# Reviewing an antibody interface with Yersinia pestis YPO2857

This site on the uncharacterized Yersinia pestis protein YPO2857 posed a mixed chemical problem. Much of it lay in polar loops, whose exposed backbone offered hydrogen bonds, while a helical stretch set leucine and proline among acidic side chains. An antibody Fv had to cover the nonpolar surface without leaving polar groups unpaired.

Target sequence: VPEPVASTPTMAELLQQPVYKARWQKMVKGQKNLPAWARKGAGTSGPYENITWGAQQYKVGSLCKPHDCSNNFMWVAFSNDKKHVWGLRVTVADKPEALDNPSKFATYQWLGRPNENIQAMLTAQLEKDPNWR

Starting Fv: VH: QVQLVQSGAEVKKPGSSVKVSCKASGYTFTYFGISWVRQAPGQGLEYLGYINPYNGKINYNEKFKGRVTITADKSTSTAYMELSSLRSEDTAVYYCARLLLLRFDIFLLSVWGQGTMVTVSS VL: DVVMTQSPLSLPVTLGQPASISCRSSQSLLSQYGPDPLNWFQQRPGQSPRRLIYKTSKRDSGVPDRFSGSGSGTDFTLKISRVEAEDVGVYYCMQGLQVPLTFGQGTKLEIK

Folding the sequences together gives this model.
Amino acid sequence: VPEPVASTPTMAELLQQPVYKARWQKMVKGQKNLPAWARKGAGTSGPYENITWGAQQYKVGSLCKPHDCSNNFMWVAFSNDKKHVWGLRVTVADKPEALDNPSKFATYQWLGRPNENIQAMLTAQLEKDPNWR
Amino acid sequence: QVQLVQSGAEVKKPGSSVKVSCKASGYTFTYFGISWVRQAPGQGLEYLGYINPYNGKINYNEKFKGRVTITADKSTSTAYMELSSLRSEDTAVYYCARLLLLRFDIFLLSVWGQGTMVTVSS
Amino acid sequence: DVVMTQSPLSLPVTLGQPASISCRSSQSLLSQYGPDPLNWFQQRPGQSPRRLIYKTSKRDSGVPDRFSGSGSGTDFTLKISRVEAEDVGVYYCMQGLQVPLTFGQGTKLEIK
């Protein structure tokens, strides 16, 4: 049995805390075509990271559709003051060609109206995967 | 167009070593791993290990306990597998196969090389 | 290590008839992150293995639709709806959930 690793909460766990949950709910209010896992801020999730980007700090983590994380996922950022949240939802076509070149088969949805700086931060998370391109 | 081309057949004596090369073409070498799998005559497939050329991460099958060394040369898009202290039981066709490591450590093998016959005999 | 067990090990089939190969894992391949990482390979006589099915049921590019995969957890099946002469060879399942990657023993498909 693997030992549990003491770690930062997952993004999904963070979103259950009242302040973060309220920000999330406000961000997704009125969004069309958002599946239930994404609307609820739920799903499969890993630990969030604290990231310094442009002299500011953010909590950044991911969420994904249970049992479909490669093709249906989202990167999420919160400002350190908890006043702002943004998301980049990514959907990848479920076909063998997308395994080699997923970005060519991807559809993107920005949440929370991120400016160019926040968009760059969230896009950088996608590009950590060496075969994304 | 993705292609893995392996070095030629080898005949070796027990106790020696063999190094098999696997040259990749048709894709960006660092975007995928290379795994090694062998097949003894008339037998099934047996995993030896893999390397991720992007970050240098390596995994070895514990069964080969220190006898297998896997490396990659990014400048030539070539992976290598060296098996030392050869025994007659190591006689097999050795394959490289392209490895996609999906998020959350799920593994897919795709394109295979043509295989390299290694014969160990006195 | 996850042990993969195939049955049957030898499968003589009349040309044009269906074929079915079972693969069982010694532990569940369920993943909260994606479809069960169960893969099928075909090895024609004298050739390298070729991927047929990945993620339990997805056909690789260029694989005819007479091949299909199904299953979940510990029980998986490869089916060929109508066997053709070119299908002769050995079929292997492989689990991609954890290292070491492990294969079934192989099923030799022959035309009788």
């Amino acid at each position: 049995v693997p030992e549990p690793v003491a770690s930062t909460p997952t993004m999904a766990e963070l979103l259950q805390q009242p302040v973060y949950k309220a920000r999330w709910q406000k961000m997704v209010k009125g969004q069309k075509n958002l599946p239930a896992w994404a609307r609820k801020g739920a799903g499969t999730s890993g630990p969030y990271e604290n990231i310094t980007w442009g002299a500011q700090q953010y909590k950044v983590g991911s969420l994904c559709k249970p049992h479909d994380c490669s093709n249906n996922f989202m990167w999420v950022a919160f400002s350190n003051d908890k006043k702002h949240v943004w998301g980049l939802r990514v959907t990848v076509a479920d076909k063998p060609e997308a395994l080699d070149n997923p970005s060519k088969f991807a559809t993107y949805q920005w949440l929370g109206r991120p400016n160019e700086n926040i968009q760059a931060m969230l896009t950088a998370q996608l590009e950590k995967d060496p075969n994304w391109r | 167009q993705v292609q893995l081309v392996q070095s030629g057949a080898e005949v070796k004596k027990p106790g020696s070593s063999v190094k098999v090369s696997c040259k990749a073409s048709g894709y960006t070498f660092t975007y995928f791993g290379i795994s090694w799998v062998r097949q003894a005559p008339g037998q099934g497939l047996e995993y030896l290990g893999y390397i991720n050329p992007y970050n240098g991460k390596i995994n070895y099958n514990e069964k080969f306990k220190g006898r297998v060394t896997i490396t990659a040369d990014k400048s030539t898009s070539t992976a290598y597998m060296e098996l030392s202290s050869l025994r007659s039981e190591d006689t097999a066709v050795y394959y490289c196969a392209r490895l996609l490591l999906l998020r959350f450590d799920i593994f897919l093998l795709s394109v295979w090389g043509q295989g390299t016959m290694v014969t160990v005999s006195s | 290590d996850v042990v993969m067990t195939q049955s049957p090990l030898s499968l003589p089939v009349t040309l044009g008839q269906p074929a079915s190969i079972s693969c069982r894992s010694s532990q569940s391949l369920l993943s909260q992150y994606g479809p069960d990482p169960l893969n099928w390979f075909q090895q024609r006589p004298g050739q390298s293995p070729r991927r047929l099915i990945y993620k339990t049921s997805k056909r690789d590019s260029g694989v005819p639709d007479r091949f299909s995969g199904s299953g979940s957890g510990t029980d998986f099946t490869l089916k060929i709806s109508r066997v053709e002469a070119e299908d002769v060879g050995v079929y292997y399942c492989m689990q991609g959930l954890q290292v070491p990657l492990t294969f079934g023993q192989g099923t030799k498909l022959e035309i009788k």

All structures and outcomes were computed rather than measured, with each effect judged by comparing how the predicted interfaces scored. Numbering is sequential along each chain and follows no antibody scheme. Binder residues carry VH or VL, and all others belong to the target. Each candidate was made from the parent, meaning the best design up to that point.

## The loop around target His67 and the heavy-chain contacts

Candidate 1 combined VH p.Tyr54Gln with VL p.Ser31His. The CDR-H2 tyrosine had rested on target Pro130, and the CDR-L1 serine had hydrogen-bonded through its backbone to His67. Predicted binding was about the same, and the parent stayed. The glutamine made no steady contact, while the histidine kept the bond, probably because it required no particular side chain.

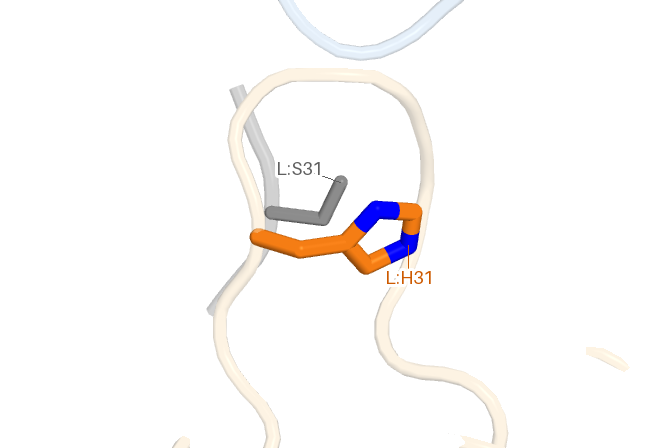
VL p.Ser31His, with the old side chain gray and the new one orange; target residues, blue in other close-ups, are too distant to appear. Only one of the repeated predictions is pictured each time, with dashes for its possible hydrogen bonds; the description keeps to bonds found in a majority of the models.

Candidate 2 carried VH p.Leu101Ile and p.Arg103Tyr with VL p.Gln32Glu and p.Tyr33Phe. In CDR-H3, the leucine had lacked a steady partner and the arginine had hydrogen-bonded to target Ser62. VL Gln32 had touched Thr44 and bonded through its backbone to Thr44 and His67. VL Tyr33 had lain against Thr44 and Cys69, pairing its backbone with those of Asp68 and Cys69.

This was a slightly poorer predicted binder. Backbone pairing survived, but the hydrogen bond to Thr44 disappeared, and VH Tyr103 replaced VH Phe104 against Cys69. No single mutation could be blamed.

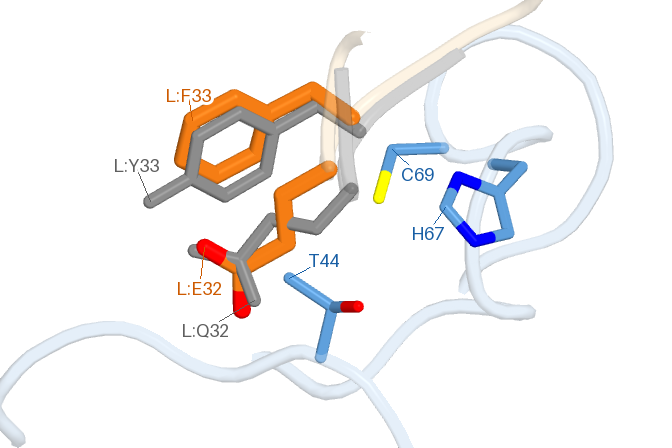
VL p.Tyr33Phe and p.Gln32Glu beside target Thr44, His67 and Cys69.

In candidate 3, VL p.Gln32Glu, beside target Thr44, accompanied VH p.Tyr31Asp, p.Leu100Ser and p.Ile106Val. The tyrosine had covered Pro130 and Asn131, the leucine had met Leu99, and the isoleucine had made no lasting contact. A poorer predicted binder resulted. VH Asp31 only grazed the target, and VH Ser100 no longer held Leu99. Lost nonpolar packing was a plausible cause.

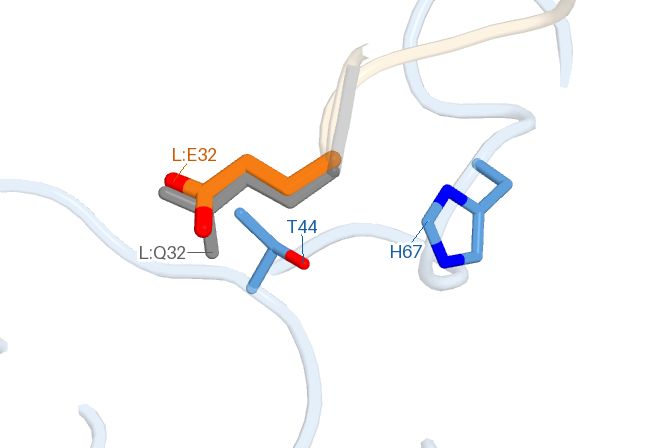
VL p.Gln32Glu with target Thr44 and His67.

Candidate 4 paired VH p.Leu100Tyr, at the contact with target Leu99, and VL p.Tyr33Leu, which removed the ring lying on Thr44 and Cys69. It was a far poorer predicted binder and could not be placed reliably on the target. Tyrosine may have been too bulky beside Leu99, but no trustworthy contacts were available to support that idea.

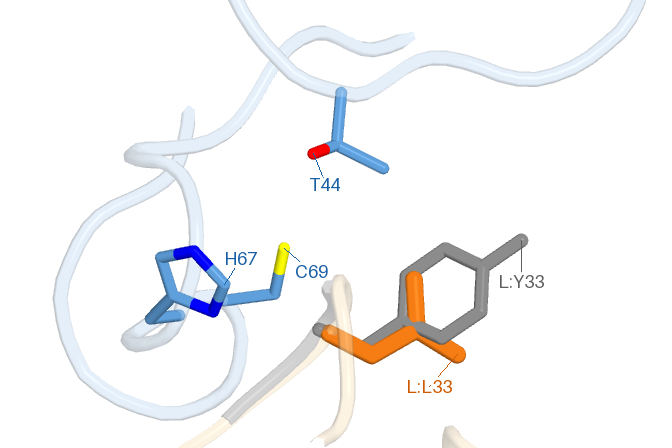
VL p.Tyr33Leu with target Thr44, His67 and Cys69.

Candidate 5 joined VL p.Ser31His to VL p.Gly34Glu. The serine backbone had bonded to target His67, while the glycine had only brushed His67 and Asp68. This was a better predicted binder and became the parent. VL His31 preserved the bond, and VL Glu34 lay against Ser70, hydrogen-bonding to its backbone and side chain. A carboxylate suits both amide and hydroxyl donors, making the glutamate the likelier contributor, although it was not tested alone.

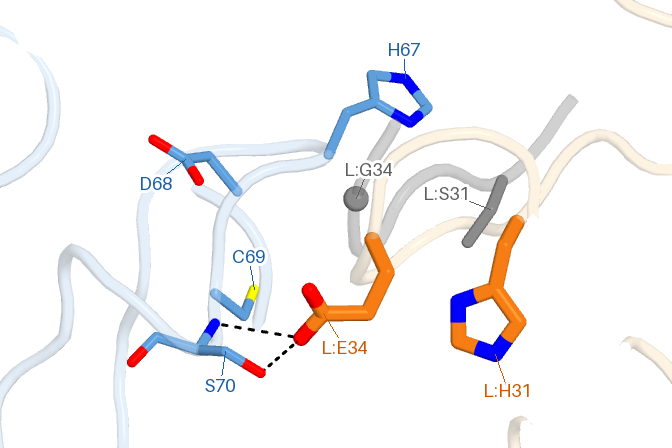
VL p.Gly34Glu and p.Ser31His along target His67, Asp68, Cys69 and Ser70.

## CDR-H3 between target Cys69 and Asn131

Candidate 6 introduced VH p.Pro53Leu, p.Leu101Ile, p.Asp105Asn and p.Ile106Ala. Of the replaced residues, only VH Leu101 had a steady contact in this parent, a bond from its backbone to target Asn131. Predicted binding hardly moved. That bond faded and VH Phe104 left Cys69, while hydrogen bonds appeared elsewhere to Arg133, Glu127 and Ser45, perhaps in compensation.

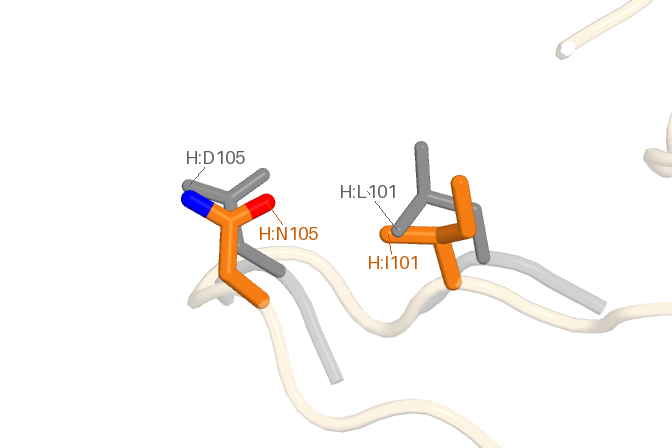
VH p.Leu101Ile and p.Asp105Asn, with no target residue near enough to draw.

Candidate 7 brought together VH p.Arg103Tyr and VL p.Leu30His, p.Tyr33Ser and p.Arg59Thr. The old residues had, respectively, bonded to target Ser62, leaned on His67, covered Thr44 and Cys69, and skimmed Pro96. It was a comparable predicted binder and was not kept. VH Tyr103 reached Cys69 and Ser70, and VL His30 stayed on His67. VL Ser33 lost Thr44 but retained the backbone pairing, suggesting that a ring there was dispensable in this combination.

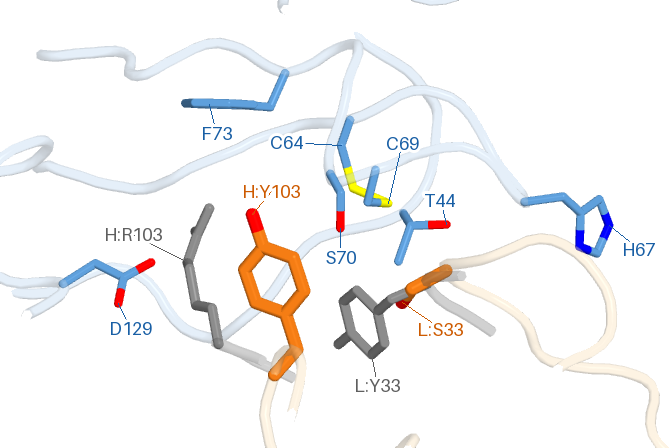
VL p.Tyr33Ser and VH p.Arg103Tyr amid target residues including Thr44, Cys69 and Ser70.

Candidate 8 tested VH p.Leu101Ile with VH p.Phe104His, where the leucine backbone had bonded to target Asn131 and the phenylalanine had rested on Cys69. The pair gave a better predicted binder and was carried forward. VH Ile101 kept the bond, VH His104 found no steady partner, and VL Tyr33 gained contact with Cys64. The light-chain ring may have had more room to settle, but the contacts did not clearly explain the gain.

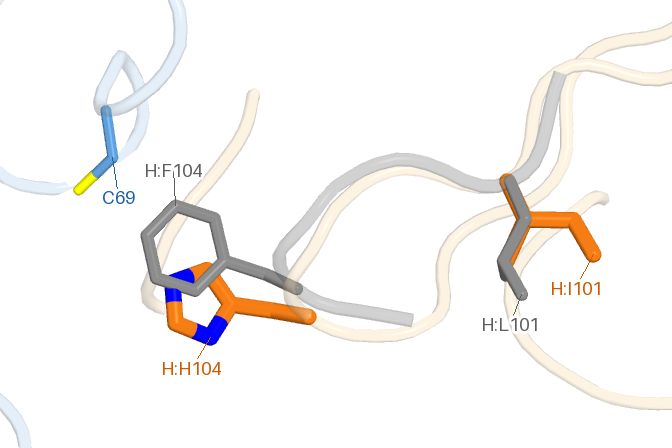
VH p.Leu101Ile and p.Phe104His with target Cys69.

Candidate 9 comprised VH p.Ile101Thr and p.Arg103His with VL p.Tyr33Thr and p.Pro35Ser. In the parent, the isoleucine had bonded to target Asn131 and the arginine had formed a salt bridge with Asp129. The tyrosine had spanned Thr44, Cys64 and Cys69 and bonded to Ser45, while the proline had grazed His67 and Asp68.

The candidate was a poorer predicted binder. New hydrogen bonds ran from VH His103 to Ser70 and from VL Ser35 to His67. They apparently did not repay the lost salt bridge, the weakened Asn131 contact and the reduced packing of VL Thr33.

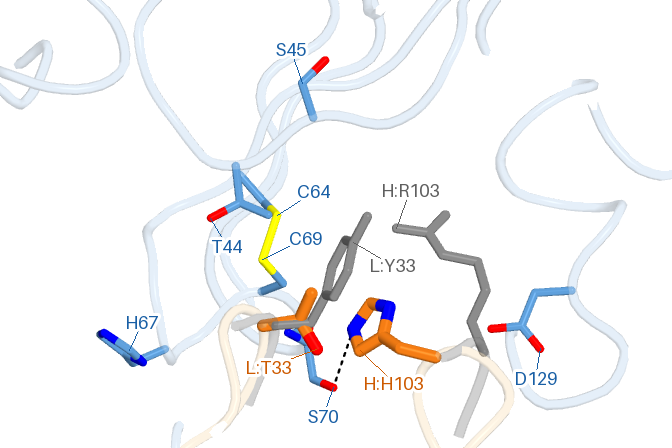
VL p.Tyr33Thr and VH p.Arg103His with target residues including Thr44, Cys64, Cys69, Ser70 and Asp129.

## Polar contacts at target Ser70, Asp129 and Arg133

Candidate 10 combined VH p.Tyr31Asp and p.Ile101Leu with VL p.His31Ser and p.Glu34Asp. The tyrosine had lain on target Arg133, and the others had bonded to Asn131, His67 and Ser70, respectively. It emerged as a poorer predicted binder, despite a salt bridge from VH Asp31 to Arg133. VL Asp34 still bonded to Ser70 but sat near Asp68, so charge repulsion may have contributed. VL Tyr33 also lost Cys64.

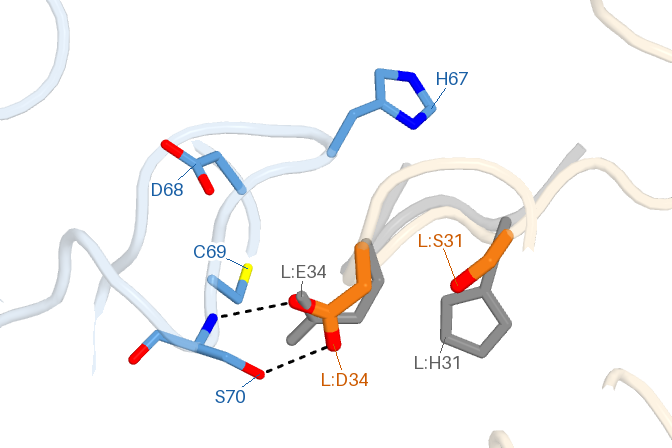
VL p.Glu34Asp and p.His31Ser beside target His67, Asp68, Cys69 and Ser70.

Candidate 11 applied VH p.Arg103Tyr to the salt bridge with target Asp129, and VL p.Gln32Glu to the contact with Thr44 and His67. It was neither a better nor a poorer predicted binder. The VH Tyr103 backbone took over bonding to Asn131 from VH Ile101, and VL Glu32 stayed paired with His67. The salt bridge therefore seemed inessential.

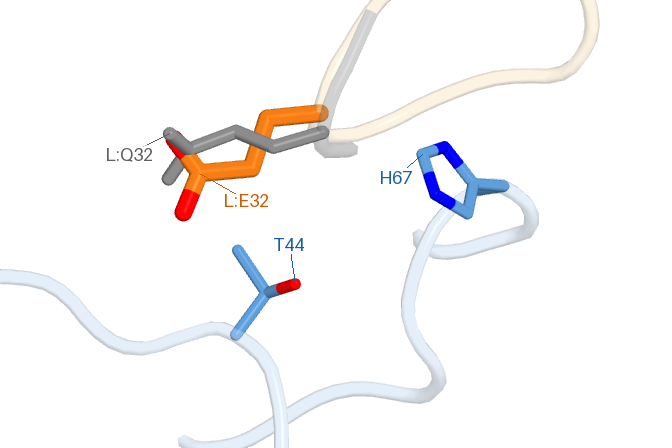
VL p.Gln32Glu next to target Thr44 and His67.

In candidate 12, VH p.Arg103Gln replaced the partner of target Asp129, and VL p.Tyr33Lys replaced the ring over Thr44, Cys64 and Cys69. Predicted binding stayed roughly level. The glutamine bonded to Ser70, and the lysine retained the backbone pairing while touching Thr44 and Cys69. Its long hydrocarbon stem may have partly substituted for the ring.

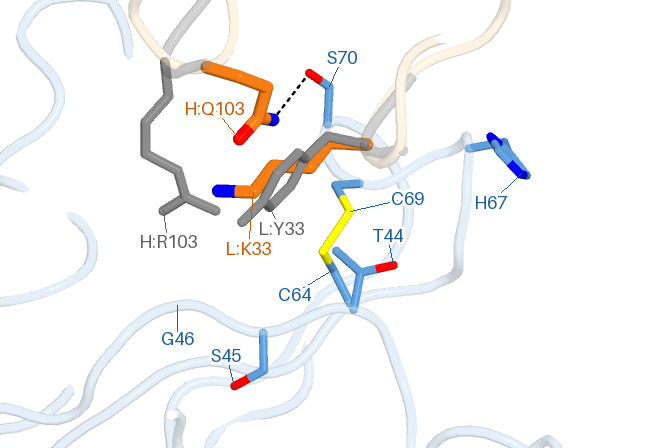
VL p.Tyr33Lys and VH p.Arg103Gln near target residues including Thr44, Cys64, Cys69 and Ser70.

Candidate 13 carried VL p.Glu34Leu and p.Asp60Ile. The glutamate had held target Ser70, whereas the CDR-L2 aspartate had scarcely reached Pro96. The result was a far poorer predicted binder with no dependable bound arrangement. A leucine side chain cannot hydrogen-bond to Ser70, but the starting glycine had managed without doing so. Nonpolar bulk at a polar site, or a disturbed CDR-L2, may thus have added to the cost.

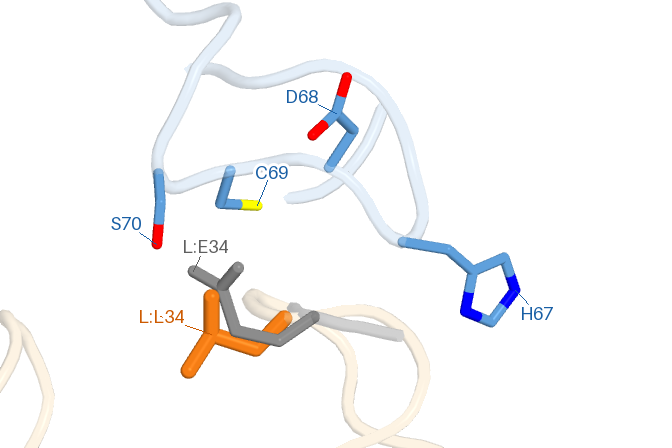
VL p.Glu34Leu with target His67, Asp68, Cys69 and Ser70.

Candidate 14 added acids through VH p.Tyr31Asp and VL p.Gln32Glu, whose predecessors had rested on target Arg133 and Thor44, respectively. As a predicted binder it roughly matched the parent. VH Asp31 touched Pro130 and VL Glu32 kept its packing and backbone pairing, suggesting that both positions tolerated negative charge. This made VH p.Leu100Ser a stronger suspect in candidate 3.

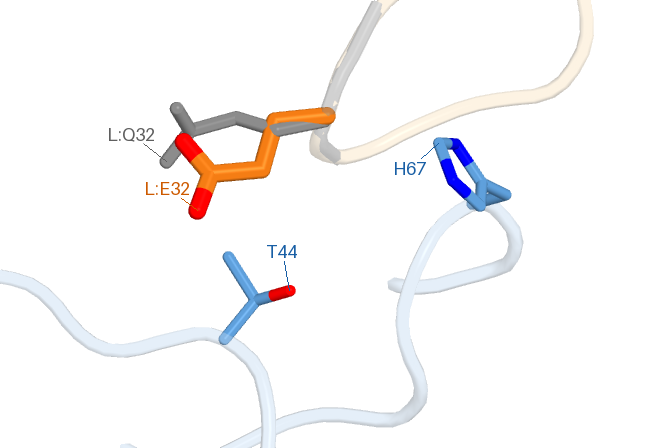
VL p.Gln32Glu alongside target Thr44 and His67.

Candidate 15 took VL p.His31Ser and p.Glu34Asp by themselves, altering the partners of target His67 and Ser70. They made a slightly poorer predicted binder. Both target residues remained bonded, but VL Asp34 again approached Asp68, and VL Tyr33 again lost Cys64. The shorter acid probably placed its charge less comfortably, although an effect of the serine could not be excluded.

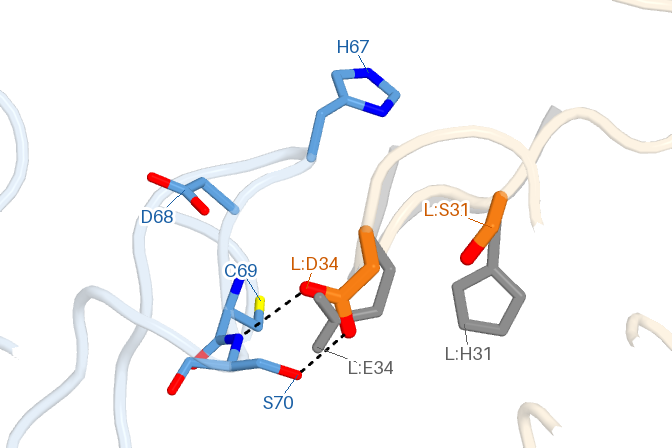
VL p.Glu34Asp and p.His31Ser against the target loop from His67 to Ser70.

## CDR-L1 across target Thr44 and Cys64

Candidate 16 united VH p.Tyr31Asp and p.Tyr54Gln with VL p.Gln32Glu and p.Tyr33Phe. The VH tyrosines had touched target Arg133 and Pro130, and the glutamine had engaged Thr44 and His67. VL Tyr33 had covered Thr44, Cys64 and Cys69 while bonding to the Ser45 backbone.

A slightly better predicted binder, it became the parent. VH Asp31 had no steady contact, VH Gln54 stayed on Pro130, and VL Glu32 remained paired with His67. VL Phe33 kept the ring's packing and extended it to Ser45 in place of the hydrogen bond. Comparison with candidate 14 pointed to VH Gln54 or VL Phe33 without separating them.

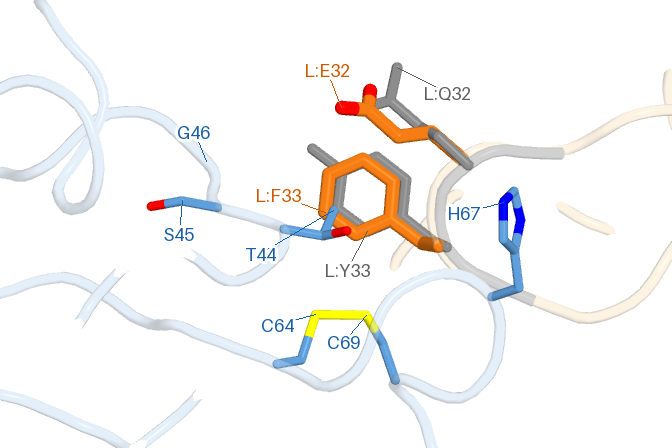
VL p.Tyr33Phe and p.Gln32Glu with target residues including Thr44, Ser45, Cys64 and Cys69.

Candidate 17 introduced VL p.Glu32Asn and p.Phe33Glu. Both old residues had rested on target Thr44, and the ring had also covered Ser45, Cys64 and Cys69. This was a poorer predicted binder and was set aside. Backbone pairing persisted, but VL Asn32 traded packing on Thr44 for a hydrogen bond, and VL Glu33 lost Ser45 and Cys64. A carboxylate was probably ill suited to that partly nonpolar surface.

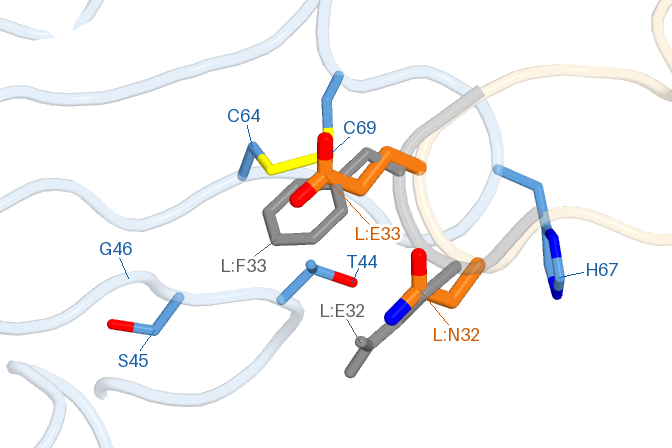
VL p.Phe33Glu and p.Glu32Asn among target residues including Thr44, Ser45, Cys64 and Cys69.

## The whole interface

Candidate 16 was the best design overall, a far better predicted binder than the starting Fv, with a confidently modelled interface. It carried VH p.Tyr31Asp, p.Tyr54Gln, p.Leu101Ile and p.Phe104His, together with VL p.Ser31His, p.Gln32Glu, p.Tyr33Phe and p.Gly34Glu.

Final Fv: VH: QVQLVQSGAEVKKPGSSVKVSCKASGYTFTDFGISWVRQAPGQGLEYLGYINPQNGKINYNEKFKGRVTITADKSTSTAYMELSSLRSEDTAVYYCARLLILRHDIFLLSVWGQGTMVTVSS VL: DVVMTQSPLSLPVTLGQPASISCRSSQSLLHEFEPDPLNWFQQRPGQSPRRLIYKTSKRDSGVPDRFSGSGSGTDFTLKISRVEAEDVGVYYCMQGLQVPLTFGQGTKLEIK

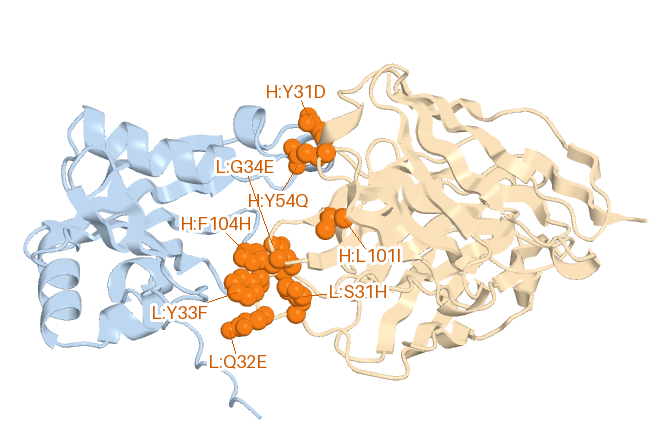
The final complex, with the target pale blue, the binder pale orange and side chains that differ from the start as orange spheres.

The predictions favored a CDR-L1 whose backbone, at VL positions 31 to 33, bonded along target His67 to Cys69. At VL 34 they favored glutamate, which reached Ser70 without the close approach to Asp68 seen with aspartate. An aromatic ring at VL 33 gave the broadest cover of Thr44, Cys64 and Cys69, although serine and lysine were tolerated in combinations.

Around the helical patch, the favored designs kept VH Leu100, VH Leu108 and VL Tyr54 against target Leu99. They met the nearby acids with VH Arg98 at Asp100, VL Lys58 at Asp94 and VL Ser61 at Glu97. Of these binder positions, only VH 100 was varied. VH Ile101 and VH His104 were favored as a pair, while VH 31 and VH 103 appeared more permissive.

The predictions argued against serine or tyrosine at VH 100, aspartate or leucine at VL 34, and glutamate, threonine or leucine at VL 33. Each came with other mutations, so none was established as harmful on its own.